# Antibody Fv mutants against small ribosomal subunit protein uS8

Target, bacterial uS8 (residues unprefixed): MTKAKLGTVNFPVGDFLIKIKNASMATKKEVETRPTKQSVAISEVLKKEGFLESYKIEDGILKVRLAFRSKKPVLLGLKIVSTPGLRIYFDIKGIEKKRSPSIYLINSSRGVITSKKAIKDRIGGEIIAEVW

Starting Fv (heavy chain H:, light chain L:, each numbered sequentially): VH: QVQLVESGGGVVQPGRSLRLSCAASGFTISGEFMHWVRQTTGKGLEWVAIILSRPVKTYYADSVKGRLTISRDNSKNTLYLQMNSLRVEDTALYYCARADDDSDTIIDAFAIWGQGTMVTVSS VL: DIQMTQSPSTLSASVGDRVTITCRASQSVSNYLAWYQQKPGKAPNLLIYKASNLQSGVPSRFSGSGSGTEFTLTISSLQPDDFATYYCQQNARWSTFGQGTRVEIK

Predicted starting complex, target first:
């Protein structure tokens, strides 16, 4: 199951998030990927939260610029929470119990939102990733 | 059932404007990436424009940039194409279209099409 | 801009024939290719997506193959309902369509 969970399942959201994580760790400013509904939605949320400077779609390709402050990336870490082989879902009470300065990205019925917005709007969903 | 119905086509002179509409039923247009595609007998099918749902952003083929504008009215569940400074080469049957419900990319195969509305630009 | 070239432009065939239509891309589009059928006065109807996946409701006599720059649509045994024009479409970099292949009754 571990091999099938990691190596044989198409996981575009995870691939995108790993590219962002790797770019941050390498102090690389730009990432390019094929745009998907979730990658664009995640990019918008990350931009609003200050982790990305900008994103655009050019020639049908999603181009993302990471935000930097004093020559250091604003995004310090990223942990994928749900994977194709293990989906982690929370209702509102589960999300409210999180005690972390991190931001969680939630795949909800209303799109990708932050844990703060999920609590405010009282919407549960799948936890995609933790970002700090 | 899921349906798209275009309207607003007609015969106009070069340099004039026209607004096309695409009424959607059976789904909520604000939740989908919606496209315009046009077809001529000479050049066949040509993708024209897309409007994204979350966030709302628009992108265009180079042939129409600055002249055609895609938009939508969520309260009317209707997609629009505002066509300005029309040229003879804009003569085409205009379709609105979207991908299947389970598509994961913004440009994908179009499973759902309207019947088209004809725009003729001639002197 | 990725150009898509179909061959042949017109094909005459009889009911029962095996029909093959080829689509060539000017640069690699991986497997991001679709096939459509269009009858006069109707919108295009999606047959194949991602090069080889049959759209729901499409008869199994239709099949797609290829990747990169060369793609093929095959109709294993042509039926009366299959006389139509067929288009390929790439969606790797925005979207472009082939010029079409008209399949006519012999």
């Amino acid at each position: 199951m571990t091999k099938a969970k990691l190596g044989t399942v198409n996981f575009p959201v995870g691939d995108f998030l790993i590219k962002i994580k790797n770019a941050s760790m390498a102090t690389k400013k730009e990432v390019e990927t094929r745009p998907t509904k979730q990658s664009v939605a995640i990019s918008e949320v990350l931009k609003k939260e200050g982790f990305l400077e900008s994103y655009k779609i050019e020639d049908g390709i999603l181009k993302v610029r990471l935000a930097f402050r004093s020559k250091k990336p604003v995004l310090l870490g990223l942990k994928i929470v749900s994977t194709p082989g293990l989906r982690i879902y929370f209702d509102i009470k589960g999300i409210e119990k999180k005690r972390s300065p991190s931001i969680y990205l939630i795949n909800s019925s209303r799109g990708v939102i932050t844990s703060k917005k999920a609590i405010k709007d009282r919407i549960g969903g799948e936890i995609i990733a933790e970002v700090w | 059932q899921v349906q798209l119905v275009e309207s607003g086509g007609g015969v106009v002179q070069p340099g004039r404007s026209l607004r096309l509409s695409c009424a959607a039923s059976g789904f909520t247009i604000s939740g989908e990436f919606m496209h315009w595609v046009r077809q001529t007998t000479g050049k066949g099918l040509e993708w024209v424009a897309i409007i994204l749902s979350r966030p709302v952003k628009t992108y265009y083929a180079d042939s129409v940039k600055g002249r055609l504008t895609i938009s939508r009215d969520n309260s009317k569940n209707t997609l629009y194409l505002q066509m300005n400074s029309l040229r003879v080469e804009d003569t085409a049957l205009y379709y609105c279209a979207r991908a299947d419900d389970d598509s994961d990319t913004i440009i994908d195969a179009f499973a759902i099409w309207g019947q088209g509305t004809m725009v003729t630009v001639s002197s | 801009d990725i150009q898509m070239t179909q061959s042949p432009s017109t094909l005459s065939a009889s009911v029962g024939d095996r029909v093959t239509i080829t689509c060539r891309a000017s640069q690699s589009v991986s497997n991001y290719l679709a096939w459509y059928q269009q009858k006069p006065g109707k919108a295009p109807n999606l047959l194949i997506y991602k090069a080889s996946n049959l759209q729901s409701g499409v008869p199994s006599r239709f099949s797609g193959s290829g990747s990169g720059t060369e793609f093929t649509l095959t109709i294993s045994s042509l039926q009366p309902d299959d006389f139509a024009t067929y288009y390929c479409q790439q969606n790797a970099r925005w979207s472009t369509f082939g010029q079409g292949t008209r399949v006519e009754i012999k």

All structures and binding outcomes below were predicted computationally, not measured.

## 1. H:Ile106Phe/L:Trp94Phe

In the starting design, the first incumbent, H:Ile106 (CDR-H3) packed against target Pro35 and Ile57, and L:Trp94 (CDR-L3) against Ile57, Asp59 and Gly60. Of the incumbent and the mutant, the better predicted binder was the incumbent, by far. The mutant had no reliable pose. Phenylalanine may have crowded the first site or underfilled the second.

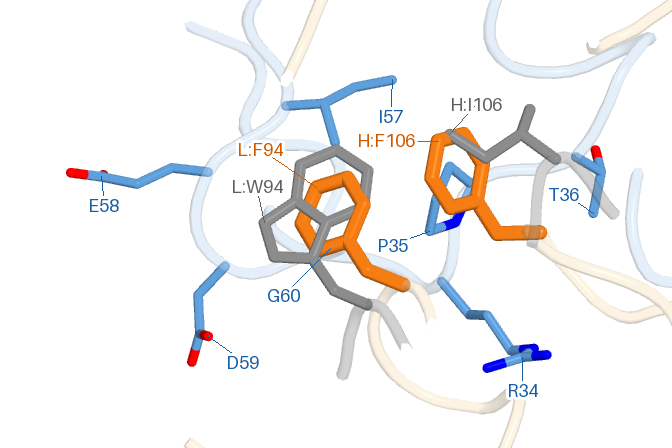
H:Ile106Phe/L:Trp94Phe overlaid on the incumbent's pose, with old side chains gray, new ones orange and target residues, including Pro35 and Ile57, blue. Only one of the repeated predictions is pictured each time, with dashes for its possible hydrogen bonds; only those that persist from model to model count as bonds in the text.

## 2. H:Phe33His/H:Thr105Ser

H:Phe33 (CDR-H1) lay against Lys37, while H:Thr105 (CDR-H3) grazed Arg34, Pro35 and Thr36. The mutant seemed, in prediction, to bind less strongly than the incumbent. Its placement was uncertain. Both mutations reduced nonpolar surface, possibly including that covering the lysine's hydrocarbon stem.

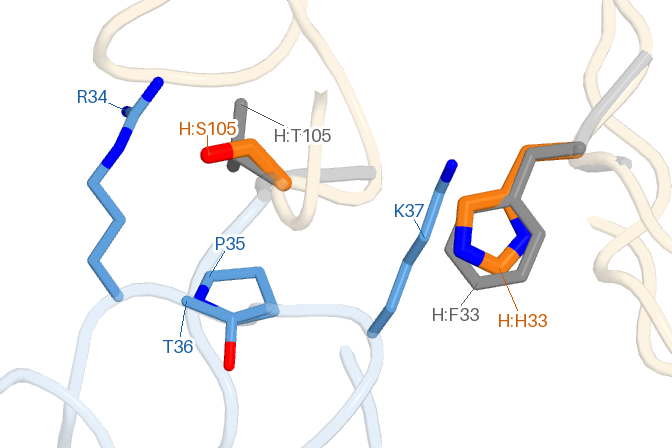
H:Phe33His/H:Thr105Ser overlaid on the incumbent's pose beside target Arg34 to Lys37.

## 3. H:Tyr59His/H:Ser103Thr

H:Tyr59 (CDR-H2) rested on Ile57, and H:Ser103 (CDR-H3) brushed Lys37. When binding was assessed, the mutant was predicted to be much weaker than the incumbent. No dependable complex emerged. The smaller, more polar histidine may have covered Ile57 poorly, although the threonine could also have contributed.

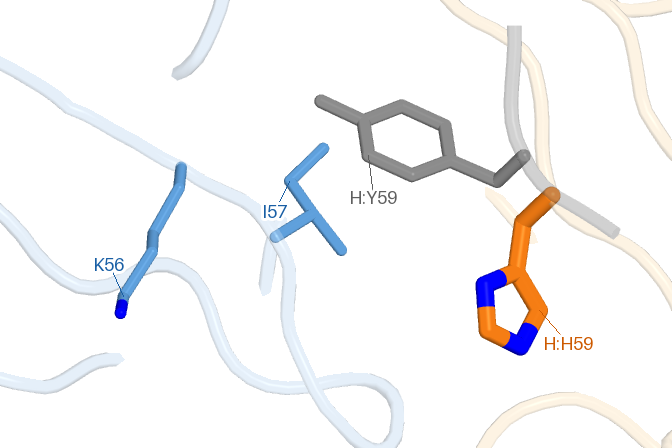
H:Tyr59His near target Lys56 and Ile57.

## 4. H:Phe33Met/H:Asp104Arg

H:Phe33 packed against Lys37, and H:Asp104 (CDR-H3) formed a main-chain hydrogen bond with that residue's backbone. Introducing the mutations sharply decreased predicted affinity. The mutant could not be placed with confidence. A positive charge near the lysine and loss of the aromatic ring were both plausible causes.

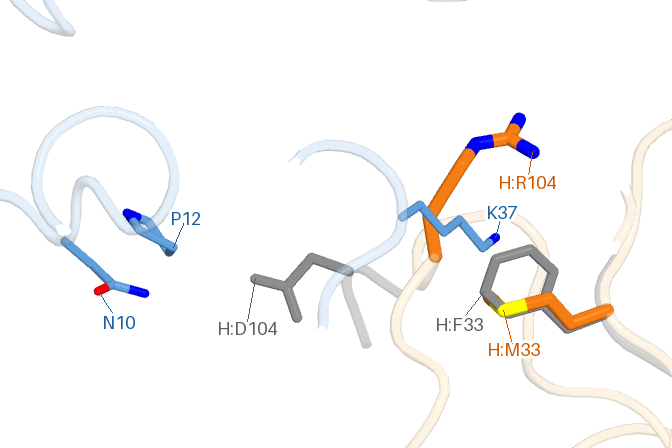
H:Phe33Met/H:Asp104Arg overlaid on the incumbent's pose near target Asn10, Pro12 and Lys37.

## 5. H:Thr105Glu/L:Asn91Tyr

H:Thr105 lightly touched Arg34 through Thr36, and L:Asn91 (CDR-L3) hydrogen-bonded to Arg34 through its own backbone. Carrying these mutations, the Fv was expected to be a far weaker binder than the incumbent. Its pose was unresolved. A longer, charged residue at H:105 may have disturbed the loop, but the mutations' effects were not separated.

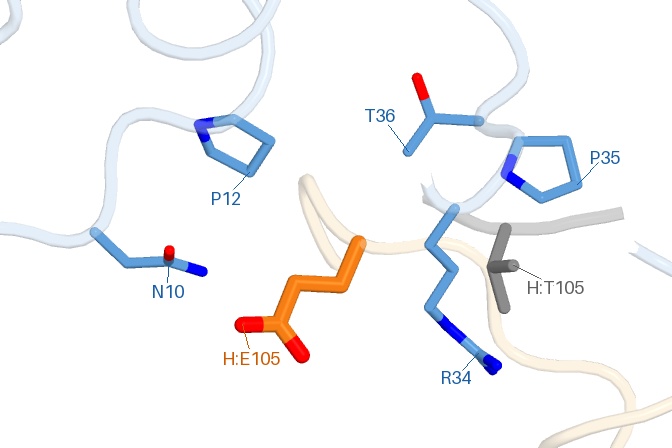
H:Thr105Glu overlaid on the incumbent's pose near target Arg34, Pro35 and Thr36.

## 6. H:Asp104Asn/L:Tyr32Trp

H:Asp104 made its backbone bond with Lys37, and L:Tyr32 (CDR-L1) packed against Arg34. Of the two designs, the incumbent was by a wide margin the better predicted binder. No trustworthy pose was obtained. Removing negative charge near the lysine, or adding bulk beside the arginine, might have been responsible.

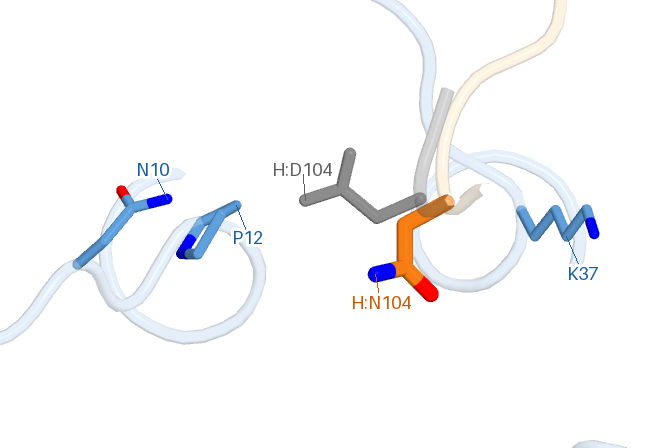
H:Asp104Asn overlaid on the incumbent's pose near target Asn10, Pro12 and Lys37.

## 7. H:Asp104Tyr/L:Tyr32Val

These mutations replaced the same partners of Lys37 and Arg34. The modelled mutant appeared to bind less strongly than the incumbent. Its orientation was uncertain. The acidic group was again absent, and valine may have been too short to support the arginine.

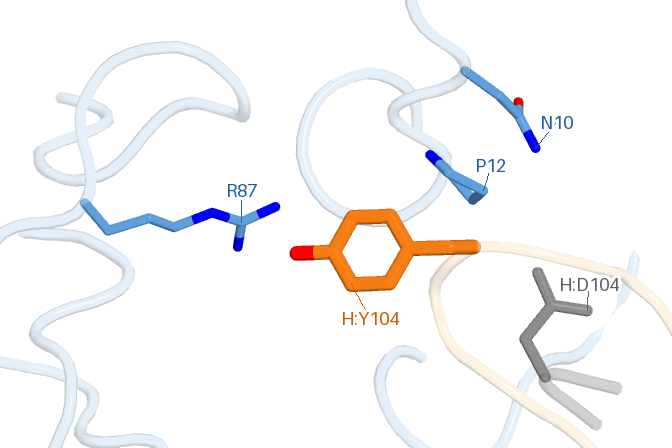
H:Asp104Tyr overlaid on the incumbent's pose near target Asn10, Pro12 and Arg87.

## 8. H:Leu52Lys/L:Tyr32Leu

H:Leu52 (CDR-H2) made glancing contact with Val40 and Ile57, while L:Tyr32 lay against Arg34. On assessment, the mutant's predicted binding was far weaker than the incumbent's. It lacked a credible pose. Placing a charge against a hydrophobic patch was a likely cost, though it was not tested alone.

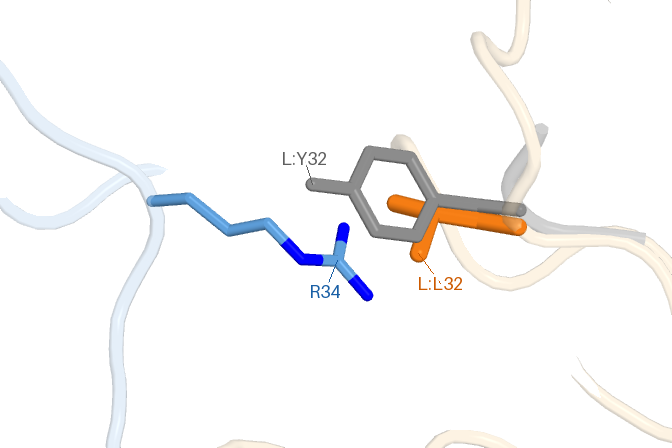
L:Tyr32Leu overlaid on the incumbent's pose beside target Arg34.

## 9. H:Ser103Pro/H:Thr105Pro

H:Ser103 skimmed Lys37, and H:Thr105 skimmed Arg34 through Thr36. Introducing the prolines decreased predicted affinity. No binding mode was well defined. Proline restricts the backbone, so these mutations may have distorted the loop on either side of H:Asp104 and its hydrogen bond.

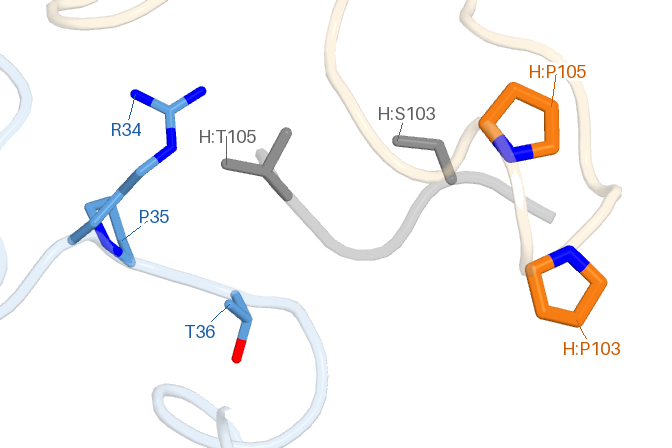
H:Ser103Pro/H:Thr105Pro overlaid on the incumbent's pose near target Arg34, Pro35 and Thr36.

## 10. H:Lys57Leu/H:Ile107Leu

H:Lys57 (CDR-H2) packed against Tyr55, and the backbone of H:Ile107 (CDR-H3) hydrogen-bonded to Arg34. With these mutations, the Fv was predicted to be a much stronger binder, and it became the incumbent.

H:Leu107 kept the hydrogen bond and added packing against Arg34, Pro35 and Gly60, whereas H:Leu57 only grazed Val40 and Tyr55. Elsewhere, H:Arg54 gained packing on Arg110, and H:Pro55 on Val40. Moving the branch point outward at H:107 may have improved the fit, and removing the charge at H:57 may have suited its nonpolar neighbors. Neither mutation was isolated.

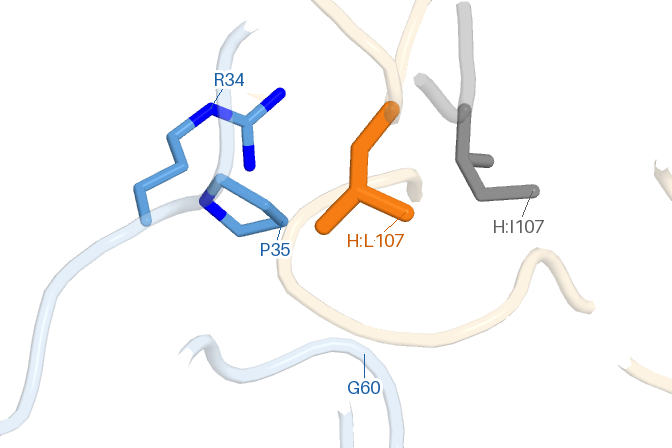
H:Ile107Leu with target Arg34, Pro35 and Gly60.

## 11. H:Pro55Tyr/L:Trp94Tyr

H:Pro55 (CDR-H2) sat against Val40 and Glu44 of the target helix, and L:Trp94 covered Ile57, Asp59 and Gly60. Between mutant and incumbent, the predicted advantage lay heavily with the incumbent. The mutant was not reliably positioned. As in mutant 1, a smaller ring may have replaced the indole poorly, and losing proline may have reshaped CDR-H2.

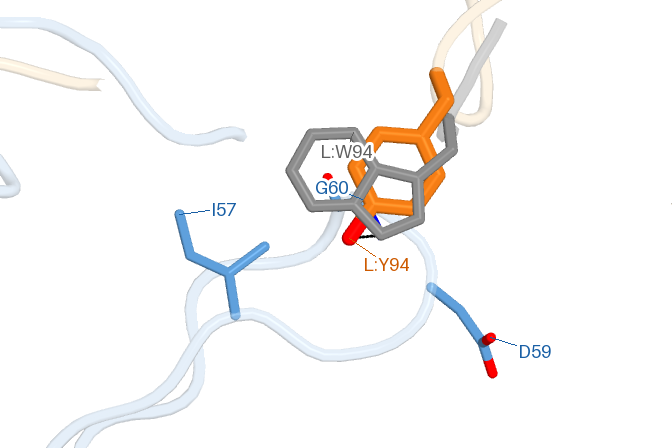
L:Trp94Tyr with target Ile57, Asp59 and Gly60.

## 12. H:Pro55Ile/H:Asp104Leu

H:Pro55 contacted Val40 and Glu44, and H:Asp104 bonded to the Lys37 backbone. In the model, the mutant seemed to bind much less strongly than the incumbent. No convincing pose was found. Added hydrophobicity apparently could not replace the compact proline, the acidic side chain, or both.

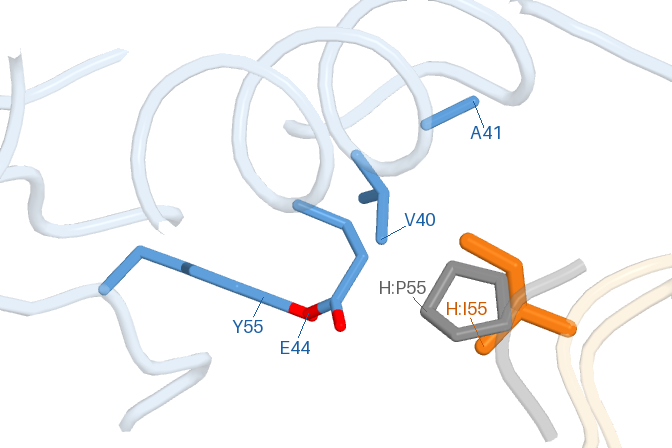
H:Pro55Ile with target Val40, Ala41, Glu44 and Tyr55.

## 13. H:Ile106Val/L:Asn91Tyr

In the incumbent, H:Ile106 packed against Pro35, Thr36 and Val40, and the L:Asn91 backbone bonded to Arg34. Assessed for binding, the mutant was predicted to be stronger, and it became the incumbent.

H:Val106 retained packing on Pro35 and Thr36, lost it on Val40, and gained a backbone-to-backbone hydrogen bond with Pro35. L:Tyr91 preserved the bond to Arg34. The shorter valine may have let the main chains approach, although credit could not be divided. The tolerance of tyrosine here pointed toward H:Thr105Glu as the problem in mutant 5, albeit on a different background.

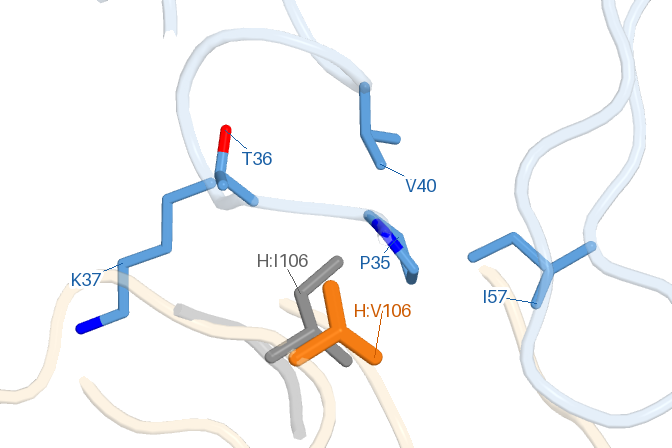
H:Ile106Val with target Pro35, Thr36, Lys37, Val40 and Ile57.

## 14. H:Leu57Trp/H:Thr105Ile

H:Leu57 now packed against Tyr55, and H:Thr105 brushed Pro35, Thr36 and Lys37. Introducing the mutations greatly decreased predicted affinity. H:Trp57 hydrogen-bonded to Tyr55, and H:Ile105 lightly touched Arg34 through Thr36. These contacts did not explain the loss, although every mutant that replaced H:Thr105 had fared worse.

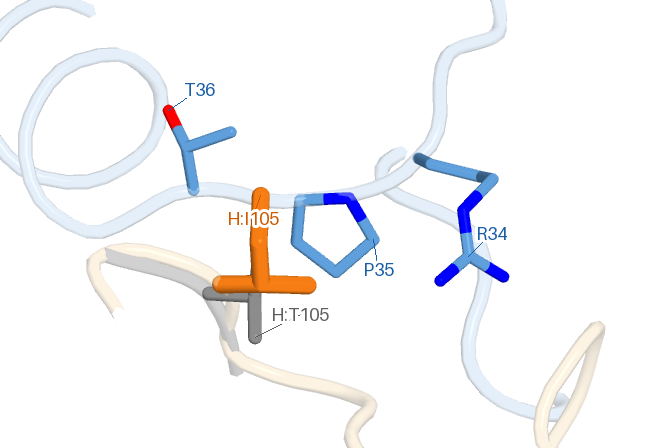
H:Thr105Ile with target Arg34, Pro35 and Thr36.

## 15. H:Asp104Asn/L:Arg93Leu

H:Asp104 bonded to the Lys37 backbone, while L:Arg93 (CDR-L3) packed against Asp59 and Ile61 and formed a salt bridge with Asp59. Carrying these mutations, the Fv was probably a far weaker binder than the incumbent, according to the prediction.

H:Asn104 kept the backbone bond, but L:Leu93 packed only on Ile61. Framework residue L:Asp1 no longer lay close to the like-charged Asp59. That relief apparently did not offset the lost salt bridge, the lost charge at H:104, or both.

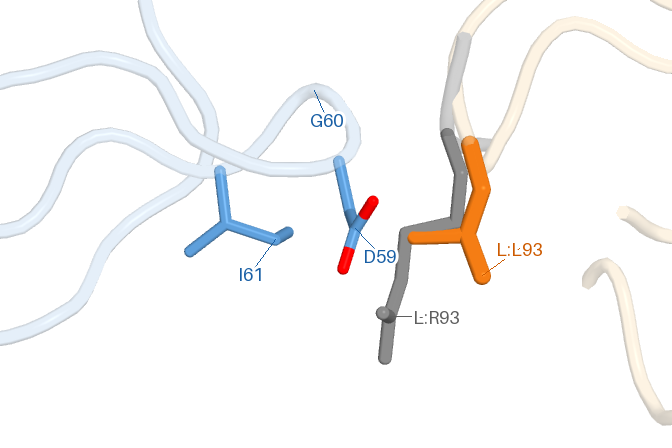
L:Arg93Leu with target Asp59, Gly60 and Ile61.

## 16. H:Thr28Ala/H:Glu32Gln

Neither CDR-H1 residue made a persistent target contact in the incumbent, although H:Glu32 had formed a salt bridge with Lys37 in the starting design. Of the two designs, neither was the better predicted binder, and the incumbent was retained. H:Ala28 made no steady contact, H:Gln32 grazed Lys37, and H:Val106 gained packing on Ile57. Both mutated positions appeared peripheral by this stage.

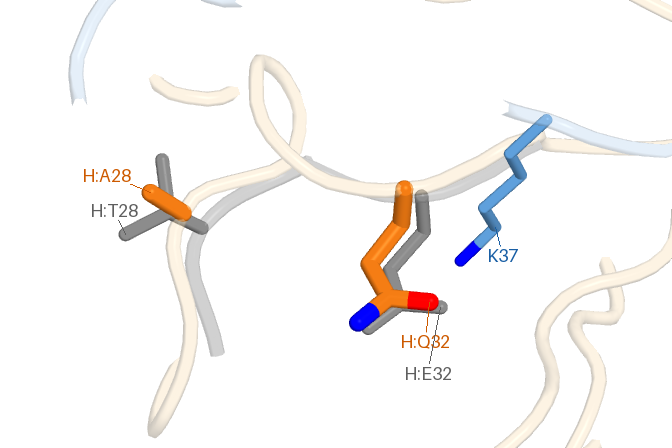
H:Thr28Ala/H:Glu32Gln with target Lys37.

## 17. H:Asp104Glu/L:Tyr32Leu

H:Asp104 made its backbone bond with Lys37, and L:Tyr32 both packed against and hydrogen-bonded to Arg34. The mutant seemed, in prediction, to bind about as strongly as the incumbent, which was retained.

H:Glu104 preserved the bond and the negative charge. L:Leu32 packed on Arg34 without hydrogen bonding, H:Leu107 lost its packing on Arg34, and H:Val106 gained packing on Ile57. An aromatic residue at L:32 thus appeared dispensable on this background, suggesting that H:Leu52Lys was the main liability in mutant 8.

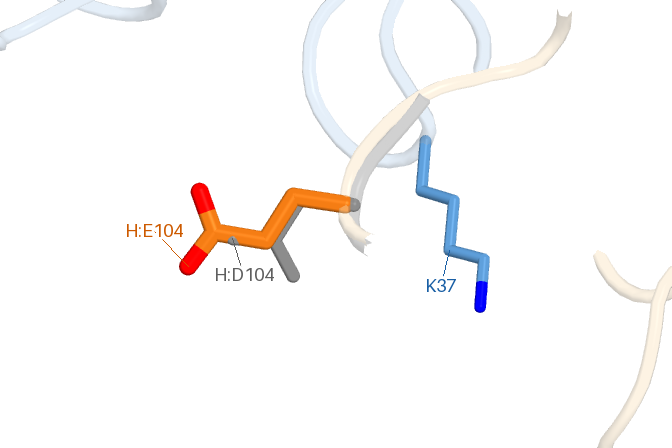
H:Asp104Glu with target Lys37.

## Best design and what the target favors

Mutant 13 was the best design overall, carrying H:Lys57Leu/H:Ile106Val/H:Ile107Leu/L:Asn91Tyr. It had a confidently modelled interface and was predicted to bind far better than the starting Fv.

Final sequence: VH: QVQLVESGGGVVQPGRSLRLSCAASGFTISGEFMHWVRQTTGKGLEWVAIILSRPVLTYYADSVKGRLTISRDNSKNTLYLQMNSLRVEDTALYYCARADDDSDTVLDAFAIWGQGTMVTVSS VL: DIQMTQSPSTLSASVGDRVTITCRASQSVSNYLAWYQQKPGKAPNLLIYKASNLQSGVPSRFSGSGSGTEFTLTISSLQPDDFATYYCQQYARWSTFGQGTRVEIK

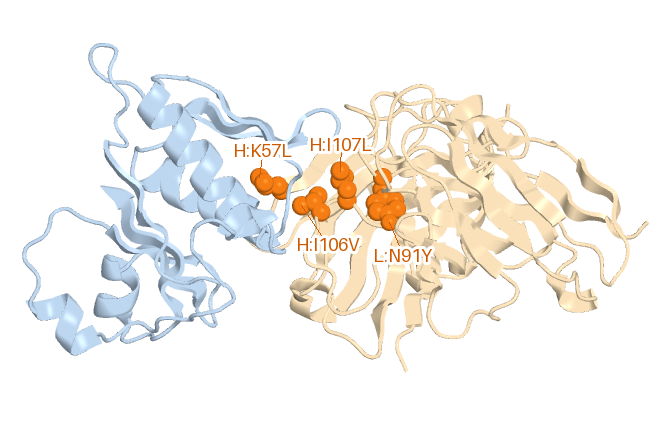
The final complex, with the target pale blue, the binder pale orange and side chains that differ from the start shown as orange spheres.

Because all mutations were paired, the preferences at individual positions remained inferences. The predictions favored a binder that gripped target Arg34 through Lys37 largely with its backbone. H:Ser103 and H:Asp104 bonded to Lys37, H:Val106 to Pro35, and H:Leu107, L:Tyr91 and L:Ala92 to Arg34. The preferred side chains there were an acid at H:104, threonine at H:105, a compact valine at H:106 and leucine at H:107. Phenylalanine at H:33 covered Lys37, and tyrosine or leucine at L:32 supported Arg34.

Around this core, the predictions favored nonpolar packing on the target's helix and strand: H:Leu52 and H:Pro55 on Val40, H:Leu57 on Tyr55, and H:Tyr59 and L:Trp94 on Ile57. Polar anchors came from L:Arg93, paired with Asp59, and H:Arg54, which bonded to the Ser109 backbone and packed on Arg110.

Changes that accompanied weaker predicted binding, and were best avoided, included positive charge at H:52, nonacidic residues at H:104, prolines within CDR-H3, bulky aromatics at H:57 or H:106, smaller rings at H:59 or L:94, and replacement of H:Phe33, H:Pro55, H:Thr105 or L:Arg93.